# Elongation factor 1-beta and a nanobody: variant by variant

The target is elongation factor 1-beta from *Candidatus* Bathyarchaeota archaeon, possibly one domain of it.

Target sequence, numbered sequentially: MKERLVMVQLKIFPENNEVNLEKLKRDITSVLPQTMNIKKIVEEDLAYGYKVLKAFITMPEETEGGTTKLEEIISSVSGVTQVDVELVWRYEF

Starting nanobody, numbered sequentially: QVQLVESGGGLVQAGGSLRLSCAASGFTISDYAMAWYRQAPGKEREWVAAIITVLDETKYADSVKGRFTISRDNAKNTVYLQMNSLKPEDTAVYYCYVTRYDDYWGQGTQVTVSA

Folding the sequences together gives this model.
């Protein structure tokens, strides 16, 4: 059976501008199940030294709960105040 | 509004080369993945090559590996397909493709390879 993947583009909002972003990236990576793979995380300046993470994560299209499951997992990480899914697109050709 | 406009198709002899262009508007190609498909008469549309521009990764169908190269120019918001060592079986309409919220296709450009 062919694996069908989607790419989830999301923004991850740290609690404040004092959160260690490198540790936050590592913590996020460590909590994801094997079926959810981080392809890229970049830092984006939002305002006045506050940065958000823009993440690109693949997961099976048929993941139970869809992107809500991914949002819940990331939201549980200490230092994360908000997770927004911006786009979901097919990662197959 | 998302638009994809292909160009560069034409008639070429076997062994020749063509470069296809896909000019994109309504989105920034560097944030997504782009692909080329082709459809020969009487056949289903088939995937040819992809560039996952956000990751800077390329993928090719086995039938074109080593002969075709997909690339991009972010400043022109354009994706290219360089086709070398063309064969008659490469004759098809070539379509540019992006998936975002929905699938988007260009109008297609005809490539005809004569023996």
């Amino acid at each position: 059976m062919k694996e069908r993947l989607v790419m989830v583009q999301l923004k991850i909002f740290p609690e404040n501008n004092e959160v260690n972003l490198e540790k936050l990236k590592r913590d996020i990576t460590s909590v994801l199940p094997q079926t959810m793979n981080i392809k890229k995380i970049v830092e984006e300046d939002l305002a006045y030294g506050y940065k958000v993470l823009k993440a690109f994560i693949t997961m099976p299209e048929e993941t139970e709960g869809g992107t809500t499951k991914l949002e819940e997992i990331i939201s549980s990480v200490s230092g994360v105040t908000q997770v927004d899914v911006e786009l979901v697109w097919r990662y197959e050709f | 509004q998302v638009q994809l406009v292909e160009s560069g198709g034409g008639l070429v002899q076997a062994g020749g080369s063509l470069r296809l262009s896909c000019a994109a508007s309504g989105f920034t190609i560097s944030d997504y993945a782009m692909a080329w498909y082709r459809q020969a008469p009487g056949k289903e549309r088939e995937w040819v090559a992809a560039i996952i521009t956000v990751l800077d990764e390329t993928k090719y169908a086995d039938s074109v590996k080593g002969r075709f190269t997909i690339s991009r120019d972010n400043a022109k918001n354009t994706v290219y397909l360089q086709m070398n060592s063309l064969k008659p079986e490469d004759t098809a309409v070539y379509y540019c493709y992006v998936t975002r919220y929905d699938d988007y296709w260009g109008q297609g450009t005809q490539v005809t390879v004569s023996a």

Structures and binding outcomes alike are computed from modeled complexes of target and binder, not measured.

## 1. Phenylalanine in place of Ala50, methionine in place of Thr99

The starting design is the first parent. This variant makes two changes: phenylalanine in place of Ala50, in CDR2, and methionine in place of Thr99, in CDR3. Both enlarge a small side chain. The parent's modeled pose is too uncertain to say what either old residue touches.

The pair is disfavored by the calculation, and the parent stays. The variant's pose is no clearer, so the contacts offer no explanation, and the two changes cannot be told apart.

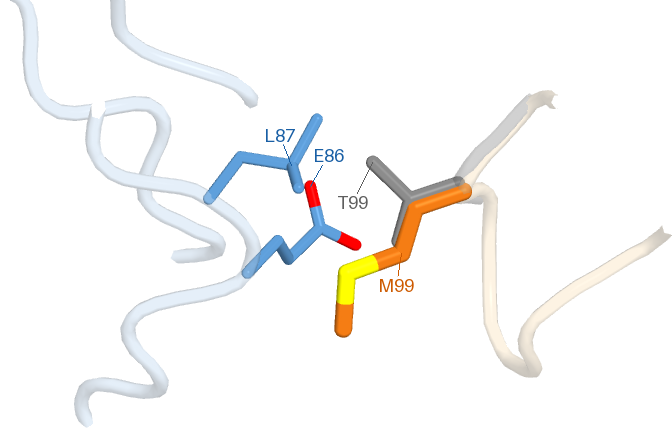
Close-up of methionine in place of Thr99, with the old binder laid onto the new pose: old side chain gray, new one orange, target residues Glu86 and Leu87 blue. Throughout, dashed lines are the polar contacts of just the one model drawn; the text counts only contacts that most of the models share.

## 2. Isoleucine in place of Val54, glycine in place of Arg100

From the same parent, isoleucine in place of Val54 adds a little greasy bulk to CDR2, while glycine in place of Arg100 removes a long, charged side chain from CDR3. Again, the old contacts cannot be read with confidence.

The calculation favors this variant, which becomes the parent. Its pose can now be read: Ile54 packs against the target's Phe56, and its backbone hydrogen-bonds to the target's Lys40. Gly100 makes no lasting contact. Losing a bulky charge at 100 may help the loop settle, but the changes arrive together and neither can yet take the credit.

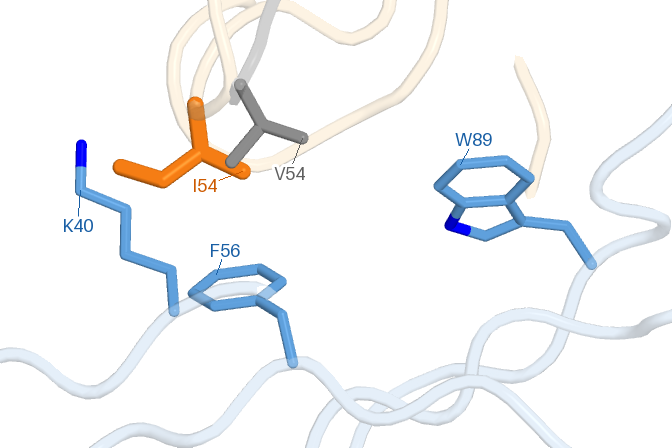
Close-up of isoleucine in place of Val54, with target residues Lys40, Phe56 and Trp89.

## 3. Tyrosine in place of Ala33

Ala33 sits in CDR1, where its small side chain packs against the target's Trp89. The variant has tyrosine in place of Ala33, offering a large aromatic ring to an aromatic neighbor.

The change is disfavored by the calculation, so the parent stays. No reliable contacts can be read for Tyr33. A likely reason is size: a rigid ring may not fit where a methyl group already lies close to the target.

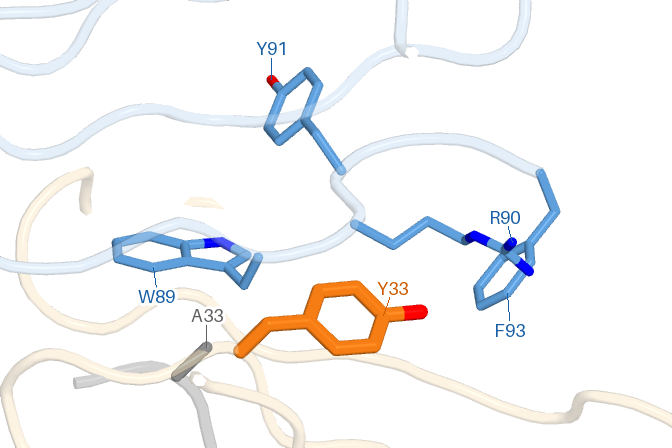
Close-up of tyrosine in place of Ala33, with target residues Trp89, Arg90, Tyr91 and Phe93.

## 4. Valine in place of Ile54

This variant puts valine in place of Ile54, the CDR2 residue that packs on the target's Phe56 and hydrogen-bonds to Lys40 through its backbone. Glycine remains at 100.

The calculation neither favors nor disfavors the change, and the parent stays. Val54 keeps both contacts, as expected of a slightly smaller greasy side chain. The result also looks back: this variant is the starting design with only Arg100 changed, and it ranks level with the parent. The earlier predicted gain can therefore be credited mainly to glycine at 100.

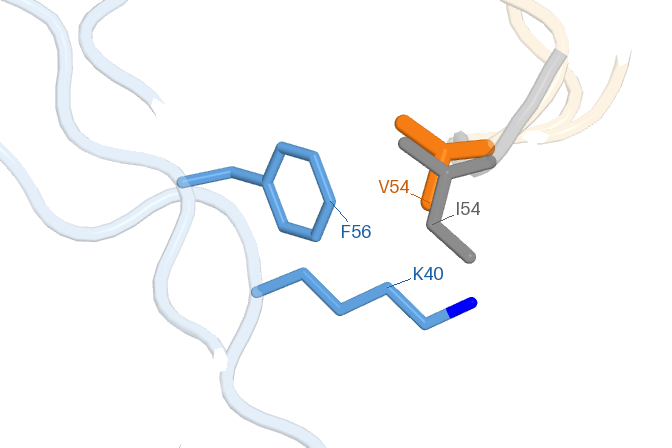
Close-up of valine in place of Ile54, with target residues Lys40 and Phe56.

## 5. Lysine in place of Ile54, arginine in place of Lys59

Two CDR2 positions change here. Lysine in place of Ile54 exchanges a greasy side chain for a charged one beside the target's Phe56 and Lys40. Arginine in place of Lys59 keeps the positive charge at a residue that lightly touches the target's Tyr91 and Glu92.

The pair is strongly disfavored by the calculation. The parent stays, and the variant's contacts cannot be trusted. Lysine at 54 is the likelier culprit, since it would bring like charge toward Lys40, but the arginine is not cleared.

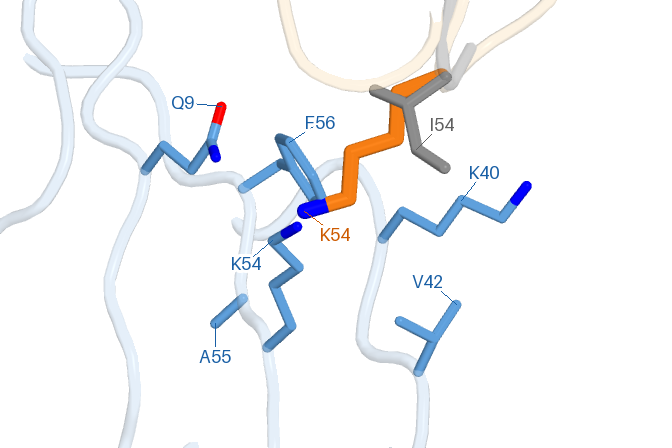
Close-up of lysine in place of Ile54, with the variant laid onto the earlier design's pose and target residues Gln9, Lys40, Val42, Lys54, Ala55 and Phe56.

## 6. Methionine in place of Ala33

CDR1 is tested again, with methionine in place of Ala33, the residue that packs on the target's Trp89. Methionine is long and greasy like part of tyrosine, but flexible and without a ring.

The change is neutral in the calculation, and the parent stays. Met33 packs on both Trp89 and Phe93 of the target. Elsewhere in the binder, Leu55 now packs on Phe56, Glu57 on Tyr91 and Lys59 on Phe93. The contacts do not explain why this wider coverage brings no predicted gain. Flexibility may be what lets methionine fit here.

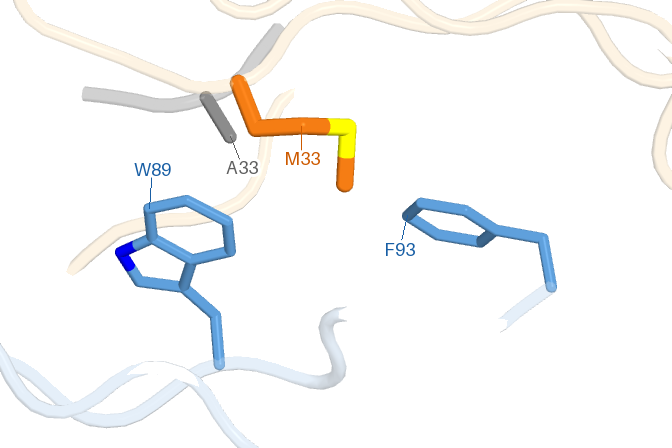
Close-up of methionine in place of Ala33, with target residues Trp89 and Phe93.

## 7. Glycine in place of Asp31, tyrosine in place of Glu57

Asp31, in CDR1, forms a salt bridge with the target's Lys54. Glu57, in CDR2, hydrogen-bonds to the target's Tyr91. The variant has glycine in place of Asp31 and tyrosine in place of Glu57, so two negative charges disappear.

It is disfavored by a wide margin in the calculation, and the parent stays. No dependable contacts remain to compare. The lost acids are a plausible cause, because this part of the target carries lysines, but the share owed to each is unknown.

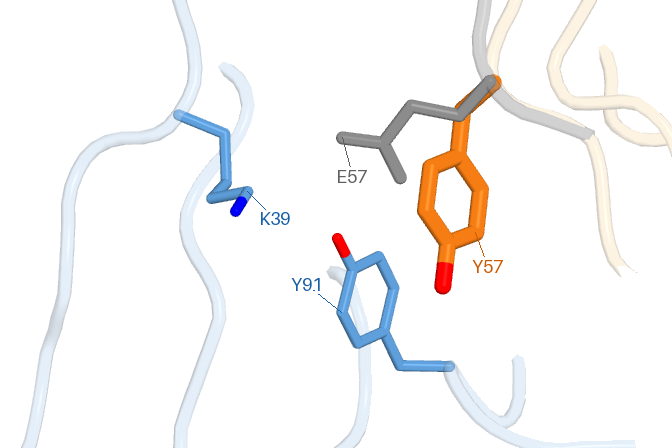
Close-up of tyrosine in place of Glu57, with the variant laid onto the earlier design's pose and target residues Lys39 and Tyr91.

## 8. Glutamine in place of Glu57, valine in place of Thr99

Glutamine in place of Glu57 keeps the size and polarity of the residue that bonds to the target's Tyr91, but drops its charge. Valine in place of Thr99 keeps roughly the same size in CDR3, where the threonine packs on the target's Trp89, but drops its hydroxyl.

The calculation strongly disfavors the pair, so the parent stays, and the new pose is unreliable. Glutamine could still hydrogen-bond, which hints that the negative charge at 57 matters in itself. Valine's part is unresolved.

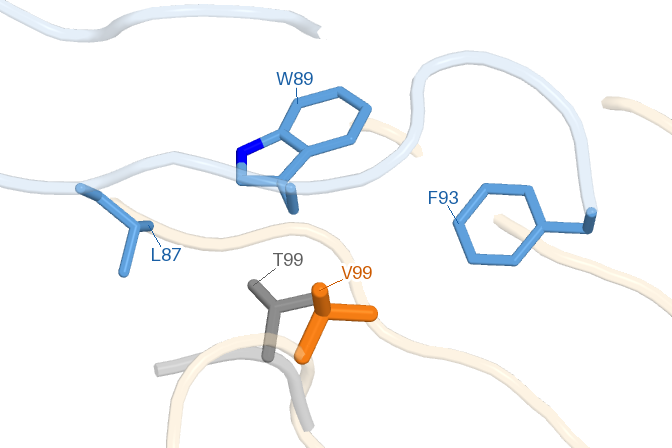
Close-up of valine in place of Thr99, with the variant laid onto the earlier design's pose and target residues Leu87, Trp89 and Phe93.

## 9. Methionine in place of Thr99, phenylalanine in place of Tyr101

Both changes are in CDR3. Methionine in place of Thr99 lengthens the side chain that packs on the target's Trp89. Phenylalanine in place of Tyr101 removes a hydroxyl from a ring that only grazes the target's Glu86 and Leu87.

This variant is favored by the calculation and becomes the parent. Met99 still packs on Trp89, and Phe101 now packs on Leu87. Elsewhere, Ile52 and Lys59 pack on the target's Phe93, and the backbone of Asp31 hydrogen-bonds to Gln9, while the backbone bond from Ile54 to Lys40 is lost. More greasy surface against greasy neighbors probably helps, though the two changes are not separated.

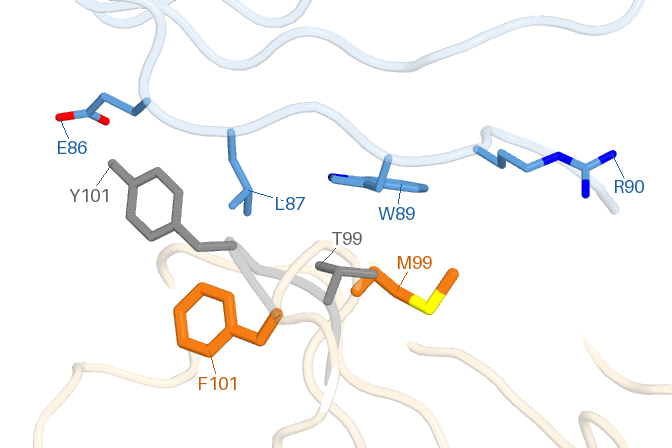
Close-up of methionine in place of Thr99 and phenylalanine in place of Tyr101, with target residues Glu86, Leu87, Trp89 and Arg90.

## 10. Serine in place of Ala33, arginine in place of Gly100

Serine in place of Ala33 adds a hydroxyl to the CDR1 residue that packs on the target's Trp89. Arginine in place of Gly100 restores the starting design's residue in CDR3, where glycine lies lightly against the target's Leu87, Val88 and Trp89.

The variant is strongly disfavored by the calculation. The parent stays, and no contacts can be read reliably. Arginine's bulk and charge are the likelier burden, given what glycine brought at this position earlier, but serine may contribute.

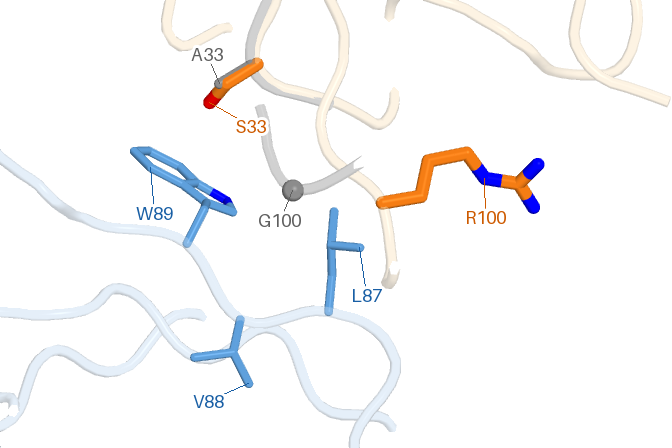
Close-up of serine in place of Ala33 and arginine in place of Gly100, with the variant laid onto the earlier design's pose and target residues Leu87, Val88 and Trp89.

## 11. Threonine in place of Met99, arginine in place of Gly100

Here threonine in place of Met99 shortens the side chain that packs on the target's Trp89, and arginine in place of Gly100 again fills the spot where glycine lightly meets Leu87, Val88 and Trp89.

The calculation disfavors the pair heavily, and the parent stays. The modeled pose is too uncertain to show what was lost. Arginine's size and charge beside a greasy stretch of target again offer a reasonable explanation, with threonine's effect still mixed in.

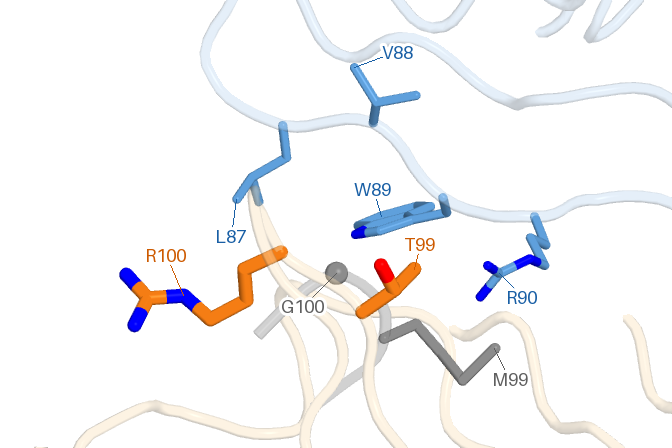
Close-up of threonine in place of Met99 and arginine in place of Gly100, with target residues Leu87, Val88, Trp89 and Arg90.

## 12. Tyrosine in place of Lys59, valine in place of Gly100

Lys59, in CDR2, packs on the target's Phe93; tyrosine in place of Lys59 trades its charge for a ring. Valine in place of Gly100 adds a modest, uncharged side chain at the CDR3 position that skims Leu87, Val88 and Trp89.

This too is strongly disfavored by the calculation, leaving the parent in place and no trustworthy contacts. Valine carries no charge, so if position 100 is to blame, bulk alone may be enough to disturb it. Losing the positive charge at 59 is an equally open explanation.

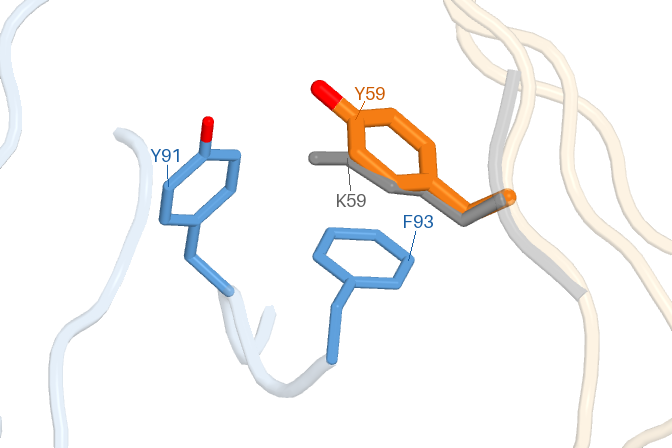
Close-up of tyrosine in place of Lys59, with the variant laid onto the earlier design's pose and target residues Tyr91 and Phe93.

## 13. Glutamate in place of Ala33, threonine in place of Leu55

Glutamate in place of Ala33 sets a charge against the target's Trp89. Threonine in place of Leu55 shortens and polarizes a CDR2 side chain that packs along the target's Lys39.

The pair is disfavored by a large margin in the calculation, and the parent stays. Its contacts are not readable. A charged group pressed toward the greasy face of a tryptophan is a likely cost, but the loss of leucine may matter as well.

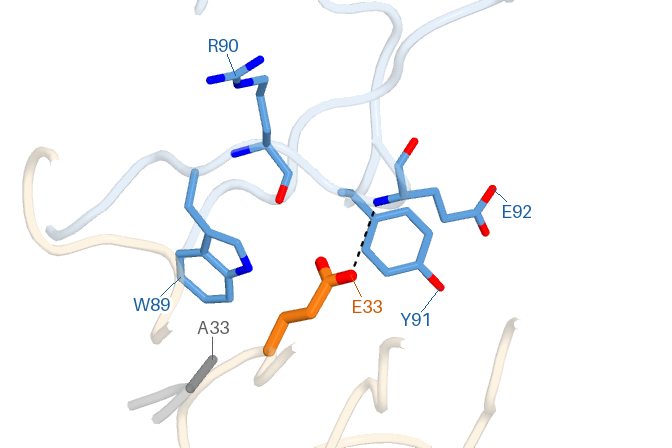
Close-up of glutamate in place of Ala33, with target residues Trp89, Arg90, Tyr91 and Glu92.

## 14. Glycine in place of Ala50, threonine in place of Ile54

Both changes trim greasy surface from CDR2. Ala50 packs on the target's Phe93, and glycine in place of Ala50 removes its side chain. Ile54 packs on Phe56, and threonine in place of Ile54 introduces a hydroxyl.

The calculation strongly disfavors the variant; the parent stays, without a reliable new pose to inspect. Valine, close to threonine in size, was tolerated at 54, so polarity there may be the trouble. Glycine's contribution cannot be excluded.

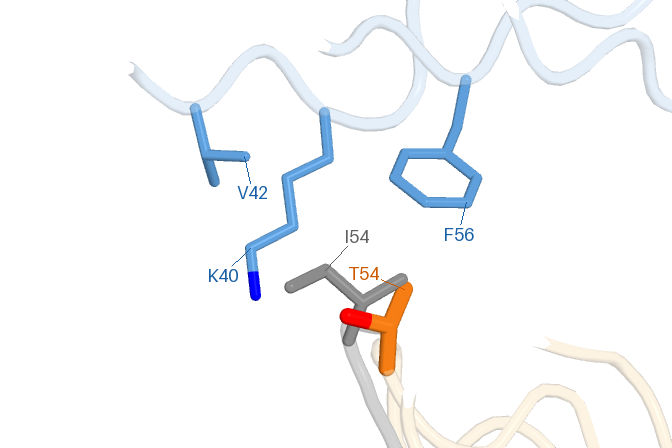
Close-up of threonine in place of Ile54, with target residues Lys40, Val42 and Phe56.

## 15. Serine in place of Thr53, threonine in place of Met99

Thr53, in CDR2, has no lasting contact with the target, and serine in place of Thr53 is a small trim. Threonine in place of Met99 shortens the CDR3 side chain on the target's Trp89, this time with Gly100 intact.

The variant is disfavored by the calculation, and the parent stays. Ser53 still makes no steady contact, and Thr99 still packs on Trp89. The backbone of Ile54 regains its bond to Lys40, while that of Asp31 loses its bond to Gln9. The shorter side chain at 99 probably covers less of the tryptophan, though serine's effect is not isolated.

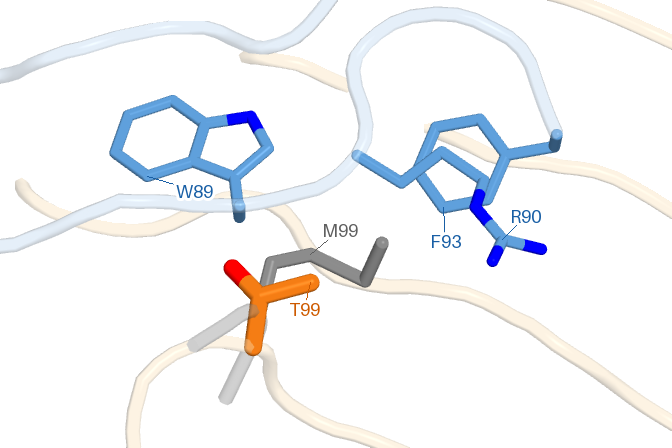
Close-up of threonine in place of Met99, with target residues Trp89, Arg90 and Phe93.

## 16. Tryptophan in place of Ile52

Ile52, in CDR2, packs on the target's Trp89 and Phe93. The single change, tryptophan in place of Ile52, offers a much larger aromatic surface to the same two rings.

It is strongly disfavored by the calculation, so the parent stays. The new contacts cannot be read with confidence. Because this change stands alone, the predicted loss belongs to it, and the probable reason is that tryptophan is too large for a space isoleucine already fills.

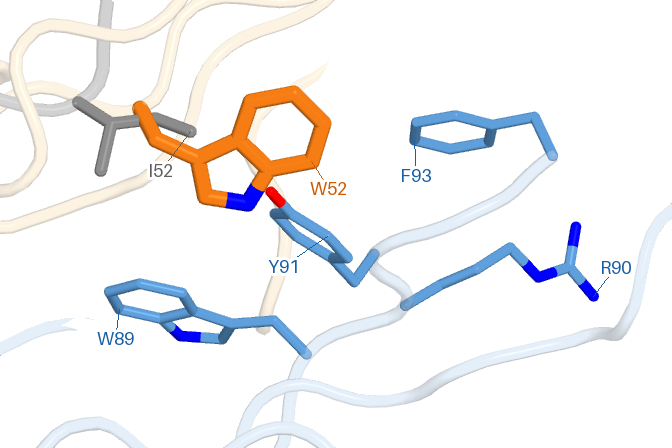
Close-up of tryptophan in place of Ile52, with target residues Trp89, Arg90, Tyr91 and Phe93.

## 17. Leucine in place of Ala50

Ala50, in CDR2, packs on the target's Phe93. Leucine in place of Ala50 makes this side chain larger while keeping it greasy.

The calculation favors the variant, and it becomes the parent. Leu50 itself only grazes Trp89 and Phe93. Around it, Ile54 now packs on Lys40, and the side chain of Lys59 hydrogen-bonds to the backbone of Tyr91. In exchange, Asp31 loses its bonds to Gln9 and Lys54, and Ile52 no longer packs on Phe93. The direct contacts do not explain the gain; leucine may act by resettling its neighbors.

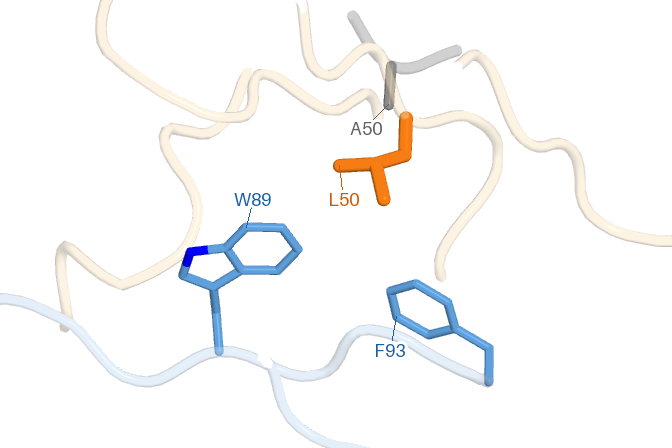
Close-up of leucine in place of Ala50, with target residues Trp89 and Phe93.

## 18. Isoleucine in place of Lys59, glutamate in place of Phe101

Lys59 hydrogen-bonds to the backbone of the target's Tyr91 and forms a salt bridge with Glu92; isoleucine in place of Lys59 can do neither with its side chain. Glutamate in place of Phe101 replaces the CDR3 ring that packs on the target's Leu87 with a negative charge.

The pair is strongly disfavored by the calculation, and the parent stays. No reliable contacts remain. Both changes clash with their surroundings in character, one losing a charge opposite Glu92 and the other placing a charge on a greasy patch, so the blame may well be shared.

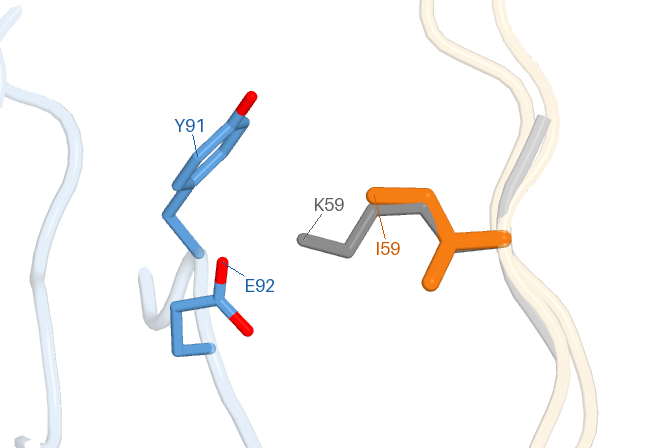
Close-up of isoleucine in place of Lys59, with the variant laid onto the earlier design's pose and target residues Tyr91 and Glu92.

## 19. Glutamine in place of Tyr32

Tyr32, in CDR1, packs on the target's Leu87. Glutamine in place of Tyr32 gives up the ring for a smaller, polar side chain.

The calculation is indifferent to the change, and the parent stays. Gln32 only brushes Leu87, so the contact weakens without a predicted penalty. The ring probably adds little here, perhaps because Phe101 also covers Leu87.

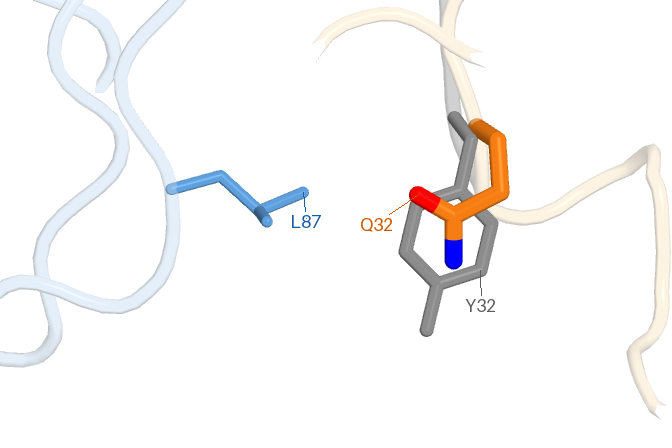
Close-up of glutamine in place of Tyr32, with target residue Leu87.

## The overall best design

The best design is the parent from variant 17. It carries five changes from the start: leucine at 50, isoleucine at 54, methionine at 99, glycine at 100 and phenylalanine at 101. The calculation strongly favors it over the starting design, with moderate confidence in the modeled interface.

Final nanobody sequence: QVQLVESGGGLVQAGGSLRLSCAASGFTISDYAMAWYRQAPGKEREWVALIITILDETKYADSVKGRFTISRDNAKNTVYLQMNSLKPEDTAVYYCYVMGFDDYWGQGTQVTVSA

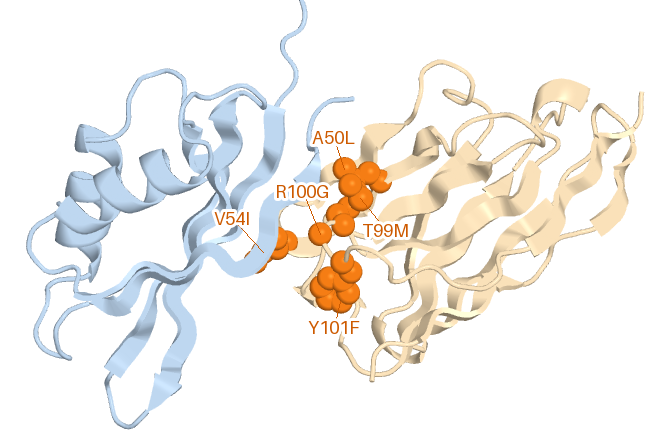
The whole final complex, with the target pale blue, the binder pale orange and the side chains that differ from the start shown as orange spheres.

## What this target wants from a binder

The predictions favor a greasy center with charges matched at its edge. At the center lie the target's Trp89 and Phe93, with Leu87 and Phe56 nearby. Position 33 suits alanine or flexible methionine; tyrosine is disfavored, and serine and glutamate fare badly in pairs. Position 52 wants isoleucine, not tryptophan. Position 50 gains from leucine, while position 54 accepts isoleucine or valine but probably not lysine or threonine. Leu55 seems worth keeping, on the evidence of one paired change.

In CDR3, methionine at 99 and phenylalanine at 101 are favored together, over Trp89 and Leu87. Glycine at 100 has the clearest support: arginine is worse there, and valine is suspect. Position 32 is forgiving.

At the edge, Glu57 faces Lys39 and Tyr91, and Lys59 faces Tyr91 and Glu92. Every replacement tried at either position is strongly disfavored, though always alongside another change, so keeping both charges is the cautious choice. The main things to avoid are bulk at 100, oversized rings at 33 and 52, and polar or charged groups set against the greasy center.